# A nanobody against a Dermacoccus toxin

The surface this nanobody came to cover, on a toxin from Dermacoccus, was a stretch of β-strands bordered by loops and helical segments. Sixteen... 

Target sequence: MDDAVTLHPSAFKHGLSAEDVTQAWMTGFARQARLEDDQPERYLRIGVDTKGRPVEVVALVFDQKRTLIIHAMPVRKATLDLLEGRKR

Starting nanobody: QVQLVESGGGSVQAGGSLRLSCAASGVTLSDYLMGWFRQAPGKQREFVAAITSDDGITYYADSVKGRFTITRDNAKNTMYLQMDSLKPEDTAVYYCNAMELDDPTRIRDYWGQGTQVTVSS

Predicted starting complex, target first:
Amino acid sequence: MDDAVTLHPSAFKHGLSAEDVTQAWMTGFARQARLEDDQPERYLRIGVDTKGRPVEVVALVFDQKRTLIIHAMPVRKATLDLLEGRKR
Amino acid sequence: QVQLVESGGGSVQAGGSLRLSCAASGVTLSDYLMGWFRQAPGKQREFVAAITSDDGITYYADSVKGRFTITRDNAKNTMYLQMDSLKPEDTAVYYCNAMELDDPTRIRDYWGQGTQVTVSS
Repeated sequence: MDDAVTLHPSAFKHGLSAEDVTQAWMTGFARQARLEDDQPERYLRIGVDTKGRPVEVVALVFDQKRTLIIHAMPVRKATLDLLEGRKR
Repeated sequence: QVQLVESGGGSVQAGGSLRLSCAASGVTLSDYLMGWFRQAPGKQREFVAAITSDDGITYYADSVKGRFTITRDNAKNTMYLQMDSLKPEDTAVYYCNAMELDDPTRIRDYWGQGTQVTVSS
């Protein structure tokens, strides 16, 4: 029932606060993609921060349903392209 | 050049213990998410354990939780997996892994060559 979300220090290297990163992760649920066939599962989401700005977020999800956010920054075009699958 | 070298594998009877080591060169372990994976013959590689860079927060697959302990020694640039209460189903080649955290959308994992662990019943 209670799934823990932890933020790794690497999630802060682009200046977003813990609140901004967490909100972008939670609001990006409908706009996500699984990256590679890695285990633990690795997800990219595009959500919005507390000011409505679009943010890309990457997290690892472990078997225990624990989520570790490892990357967050203002969304990049290359990340949009990756998520939308337009590039071949 | 990044190199990961596993050691400590071997044969042991069920209920026994082994300690695996992963020595890193060419990188500082604290810049990476470090982990152990294993692969039994004819099966997909599976996650075993991971440890975060600075705070040492650990993650375990359910199948090993309570029996395996991941640690690291930053001074030696080495990661360890203590394996207790071993079972025959733990038999596999064990790989250490270092995951790039700087830009994970450009995935650049490093893998060791593996070390064999055999647990006889």

Residues are numbered sequentially along each chain, so nanobody positions do not follow an antibody numbering scheme. All structures were computed, and every verdict on binding is a prediction drawn from a modelled interface, with nothing measured. Each mutation was made in the baseline, meaning the best design up to that point, and compared with it. The first baseline was the starting nanobody, which could not be placed on the toxin with any confidence.

## Trial 1: L101E

L101E, in the nanobody's CDR3, was a predicted loss. It exchanged a hydrophobic side chain for a carboxylate, but neither version had a reliable pose, so there were no contacts to explain the difference.

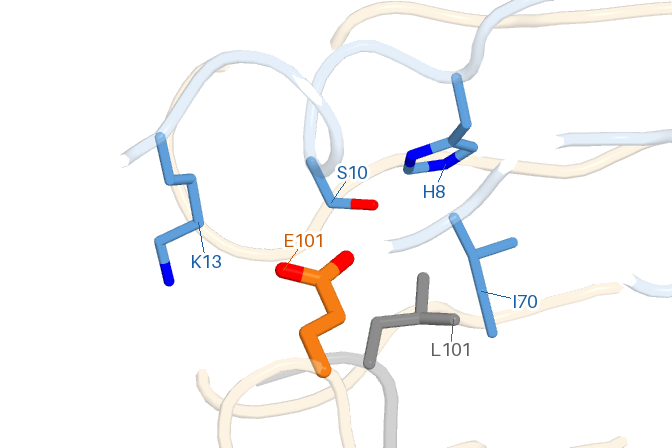
L101E is shown near target H8, S10, K13 and I70, with the old side chain in gray, the new one in orange and target residues in blue. Throughout, dashed lines are the polar contacts of just the one model drawn; the text goes by what most predictions agree on, which may be fewer bonds.

## Trial 2: L33G

L33G, in CDR1, ranked lower than the baseline. Glycine removes the side chain and loosens the backbone. With the docking uncertain before and after, neither effect could be tied to the target.

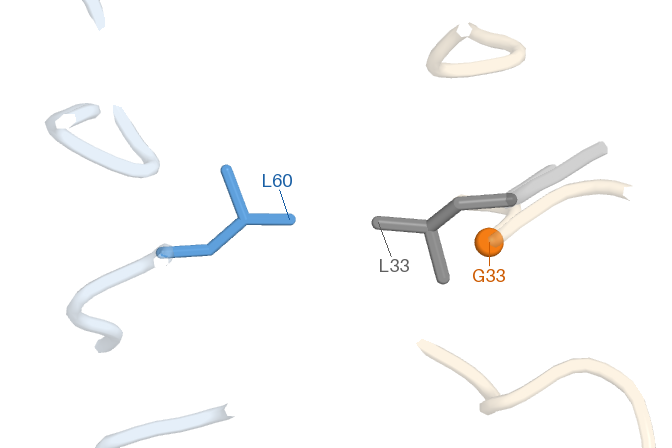
L33G is shown with target L60.

## Trial 3: M99W

With M99W, near the start of CDR3, computed binding went down. A flexible methionine became a broad, rigid indole, and the nanobody still found no settled position. The structures offered no explanation, and the starting design remained the baseline.

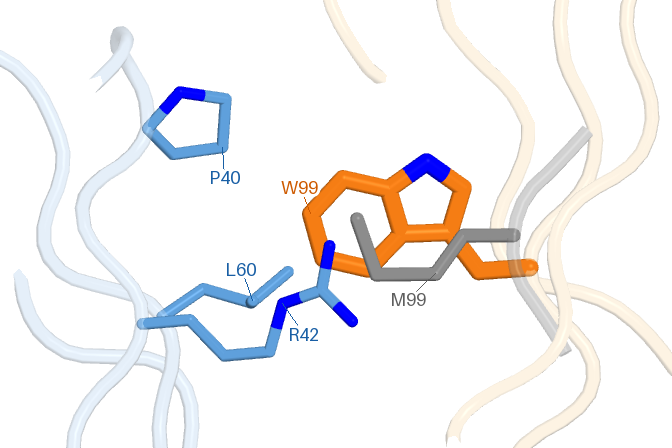
M99W is shown with target P40, R42 and L60.

## Trial 4: T105F

T105F, further along CDR3, was a predicted gain, and it gave the nanobody a well-defined pose. Where the threonine had no dependable contacts, the phenylalanine lay against target L35, L44, V58, H71, T79 and L82. This largely nonpolar patch spanned strand, loop and helix. A phenyl ring can cover far more of such a surface than threonine, with no hydroxyl to satisfy, and it probably served as an anchor. The T105F design became the baseline.

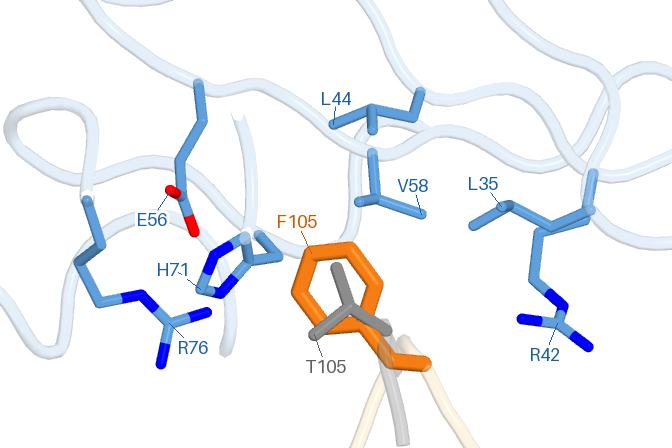
T105F is shown with target L35, R42, L44, E56, V58, H71 and R76.

## Trial 5: Y59D

Y59D, in CDR2, was predicted to be severely damaging. The tyrosine had rested against target F62, R66 and L68, all on strands, and with aspartate the pose was no longer trustworthy. An acid might seem a natural partner for R66, but aspartate is short and would put charge beside the nonpolar F62 and L68. The ring's broad face was probably what this spot needed.

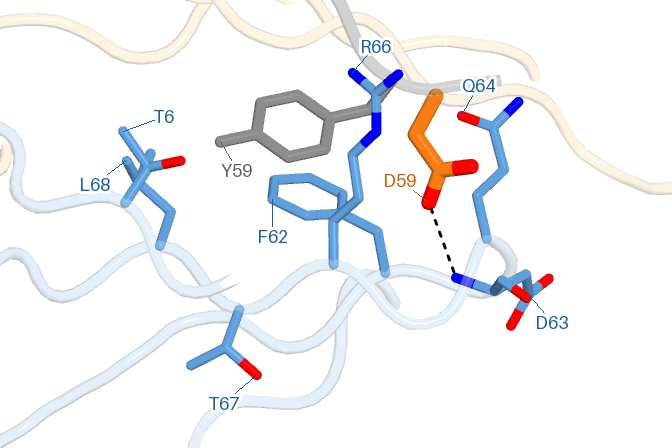
Y59D is shown with target T6, F62, D63, Q64, R66, T67 and L68.

## Trial 6: P104Y

Computed binding fell sharply with P104Y, in CDR3. The proline had sat against target V58, I70 and H71 while its backbone formed a hydrogen bond to target R42. The tyrosine variant could not be docked convincingly. Proline is compact and restrains the backbone, so the mutation may have both crowded the site and relaxed the turn that presented the neighbouring F105.

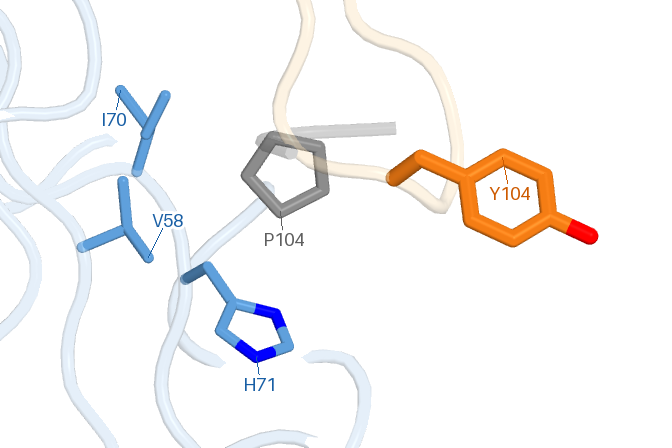
P104Y is shown with target V58, I70 and H71, with the variant laid onto the earlier design's pose.

## Trial 7: A50M

A50M, in CDR2, ranked lower. The alanine had only grazed target F62, whereas methionine made fuller contact with it and reached target L60. A salt bridge also appeared between nanobody D109 and target R42.

The costs lay in CDR3, where M99 left target P40, L101 left target H8, and D102 lost its backbone hydrogen bond to target K13. The longer side chain seems to have shifted how the nanobody sat, giving up more along the loop than it earned locally.

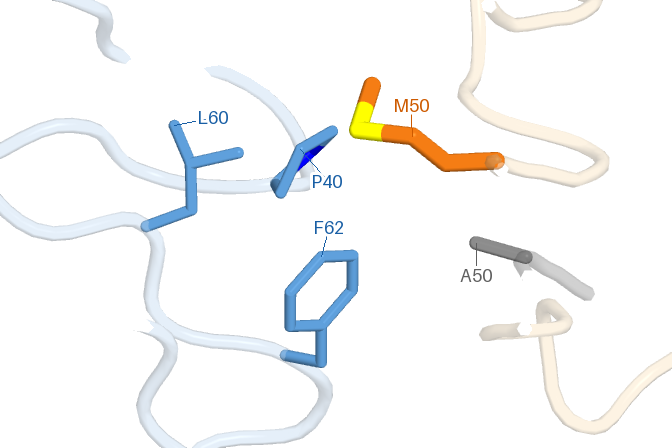
A50M is shown with target P40, L60 and F62.

## Trial 8: M99Y

M99Y brought a large predicted loss. The CDR3 methionine had leaned on P40, in a target loop, and tyrosine left the complex without a defined arrangement. Aromatic rings often stack well on proline, but both tyrosine and the earlier tryptophan fared worse than methionine here. That suggested a position better suited to a slender, flexible chain.

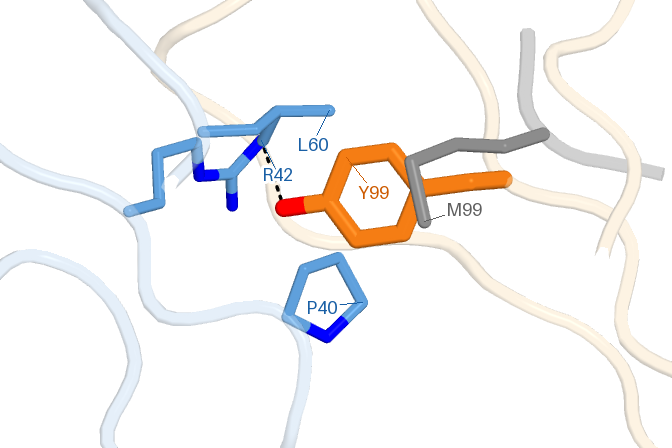
M99Y is shown with target P40, R42 and L60.

## Trial 9: L101E

L101E, now made in the T105F baseline, was predicted to be highly damaging. This time the leucine had identifiable partners, target H8 and I70, and the glutamate variant lost the pose. Burying a carboxylate against isoleucine means stripping away its water with little in return, which was the likely problem.

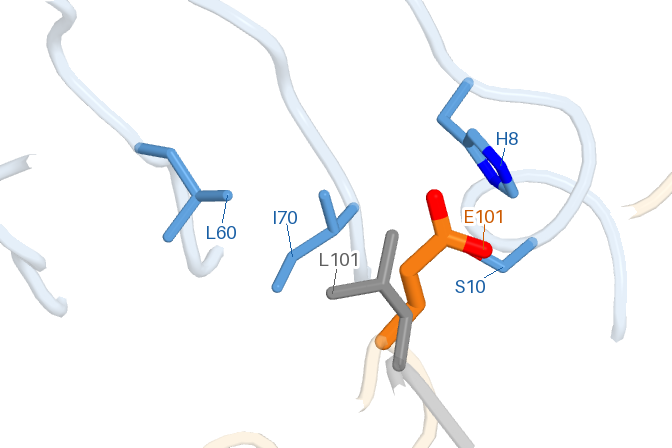
L101E is shown with target H8, S10, L60 and I70.

## Trial 10: L33V

L33V ranked far below the baseline. The CDR1 leucine had touched target L68, and with valine no reliable docking remained. Valine is also hydrophobic, but it is shorter and branches closer to the backbone. The result suggested that reach and shape mattered here as well as nonpolar character.

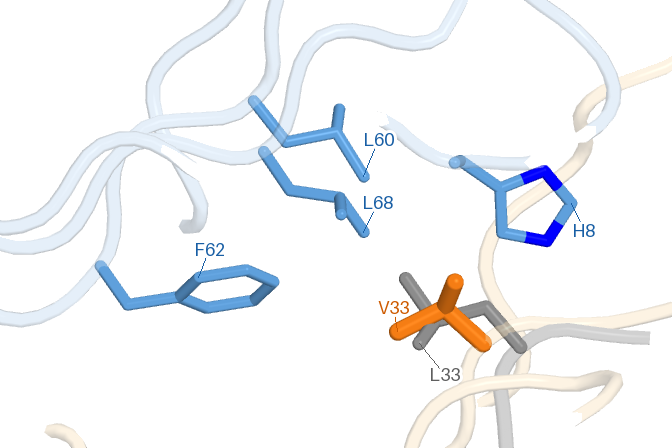
L33V is shown with target H8, L60, F62 and L68.

## Trial 11: I107V

I107V, in CDR3, sent computed binding steeply down. The isoleucine had lain against target R42, whose long side chain offers nonpolar surface below its charged tip. Removing a single carbon was enough to leave the pose uncertain. A looser fit against R42 may have contributed, though that contact alone hardly explained so large an effect.

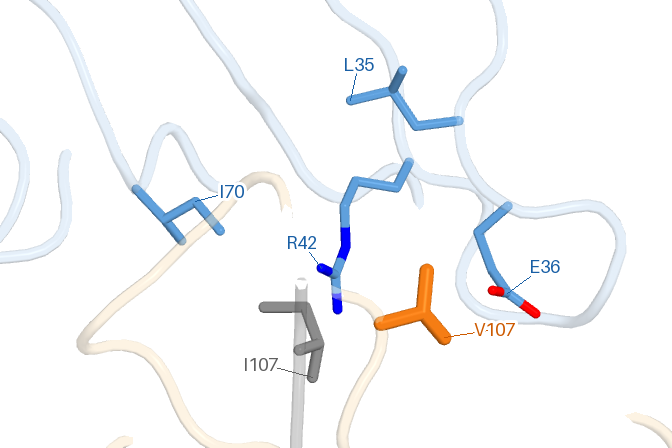
I107V is shown with target L35, E36, R42 and I70.

## Trial 12: L101F

L101F produced a large predicted gain. Phenylalanine kept the leucine's contacts with target H8 and I70 and extended to target L60. The larger ring probably filled this mostly hydrophobic site more completely, and its flat face would also suit the histidine.

The nanobody's framework engaged further, with Y60 forming a backbone hydrogen bond to target Q64 and D62 settling against target D63. Meanwhile, nanobody F105 lost contact with target H71 and T79. Some of the benefit may therefore have come from a reseating of the whole interface. The design carrying T105F and L101F became the baseline.

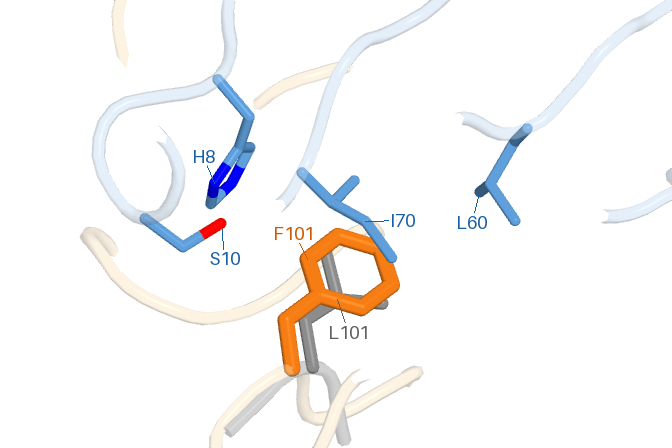
L101F is shown with target H8, S10, L60 and I70.

## Trial 13: F101N

F101N was a heavy predicted loss. The small, polar asparagine replaced the ring that had spanned target H8, L60 and I70, and the pose dissolved. Because asparagine is neutral, charge was unlikely to be the whole trouble with glutamate earlier. Phenylalanine ranked above leucine and both polar residues fared badly, consistent with a site that rewarded nonpolar bulk.

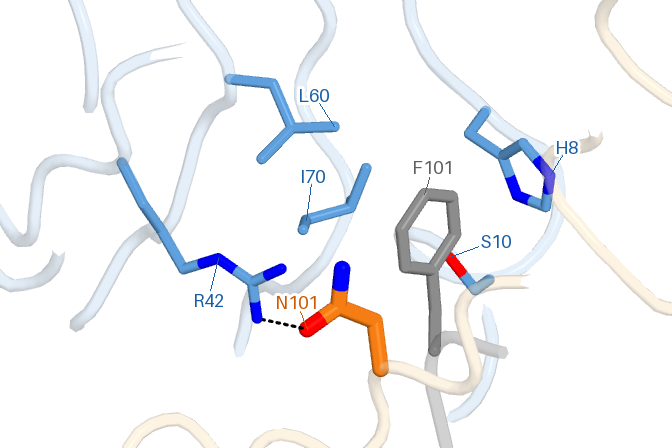
F101N is shown with target H8, S10, R42, L60 and I70.

## Trial 14: L33G

L33G, made in the doubly mutated baseline, ranked much lower. Glycine had nothing to replace the leucine's contact with target L68, and the nanobody could no longer be positioned reliably. Even with F101 and F105 present, the interface appeared to depend on a full-length side chain at this CDR1 position, as valine had suggested.

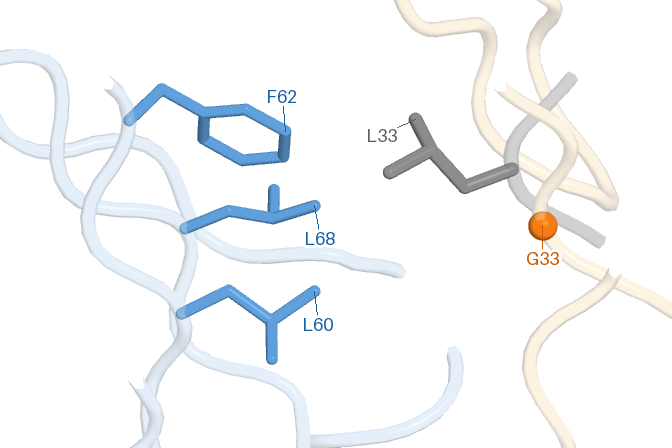
L33G is shown with target L60, F62 and L68.

## Trial 15: M99K

M99K was predicted to be advantageous. Methionine's contact with target P40 gave way to a hydrogen bond from the lysine to the backbone of target Q39, and framework F37 of the nanobody also came against Q39. Lysine is unbranched and flexible like methionine, unlike the aromatics tried here, and its amino group can donate to a backbone carbonyl. That combination plausibly suited the target loop, with no acidic partner required. M99K joined T105F and L101F in the baseline.

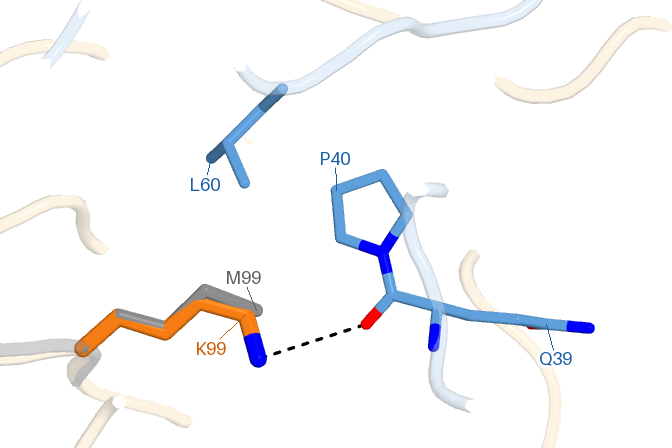
M99K is shown with target Q39, P40 and L60.

## Trial 16: S53G

S53G, in CDR2, was predicted to be tolerated, with computed binding essentially unchanged. Neither serine nor glycine made a persistent contact with the target, so the hydroxyl apparently contributed little. The baseline kept its serine.

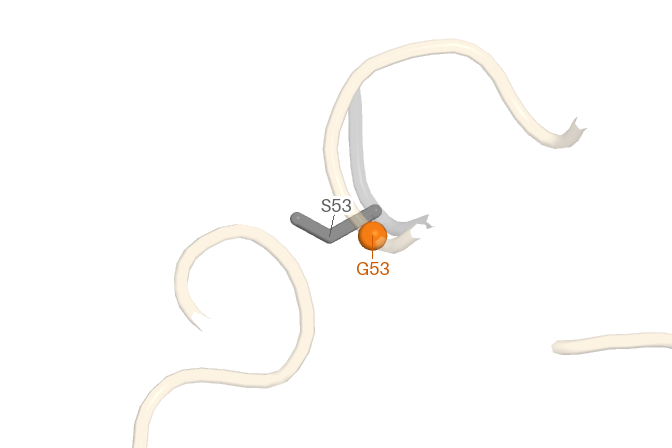
S53G is shown in close-up, with no target residue near enough to be drawn.

## The best design

The best design carried M99K, L101F and T105F, all in CDR3. It ranked far above the starting nanobody, and its interface was predicted with confidence.

Final nanobody: QVQLVESGGGSVQAGGSLRLSCAASGVTLSDYLMGWFRQAPGKQREFVAAITSDDGITYYADSVKGRFTITRDNAKNTMYLQMDSLKPEDTAVYYCNAKEFDDPFRIRDYWGQGTQVTVSS

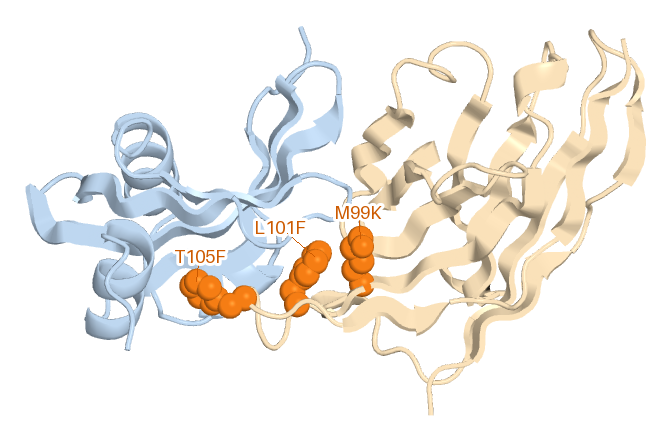
The whole final complex is shown with the target in pale blue, the nanobody in pale orange and the side chains that differ from the start as orange spheres.

## What this target wants from a binder

The predictions favored a hydrophobic core supplied by CDR3. A phenylalanine at nanobody position 105 covered target L35, L44, V58 and, in the final model, H71 once more. Another at 101 spanned target H8, L60 and I70. They were best accompanied by a compact proline at 104 and a full isoleucine at 107, both engaging target R42. On the adjoining strand surface, the models preferred leucine at 33 against target L68, tyrosine at 59 across target F62, R66 and L68, and alanine over methionine at 50.

Around that core, the predictions favored a flexible lysine at 99, bonded to the backbone of target Q39. The final model also had backbone hydrogen bonds from nanobody F47, T58, Y60 and D102 to target Q39, R66, Q64 and K13, respectively, though no mutation tested these directly. Nanobody D62 bonded to target D63 and Q64 but sat close to the like charge of D63, and it too went untested.

The predictions argued against polar or acidic residues at 101, aspartate at 59, bulky aromatics at 99 or 104, and even modest shortening at 33 or 107. They favored added bulk where it met nonpolar target surface while leaving the rest of CDR3 well seated.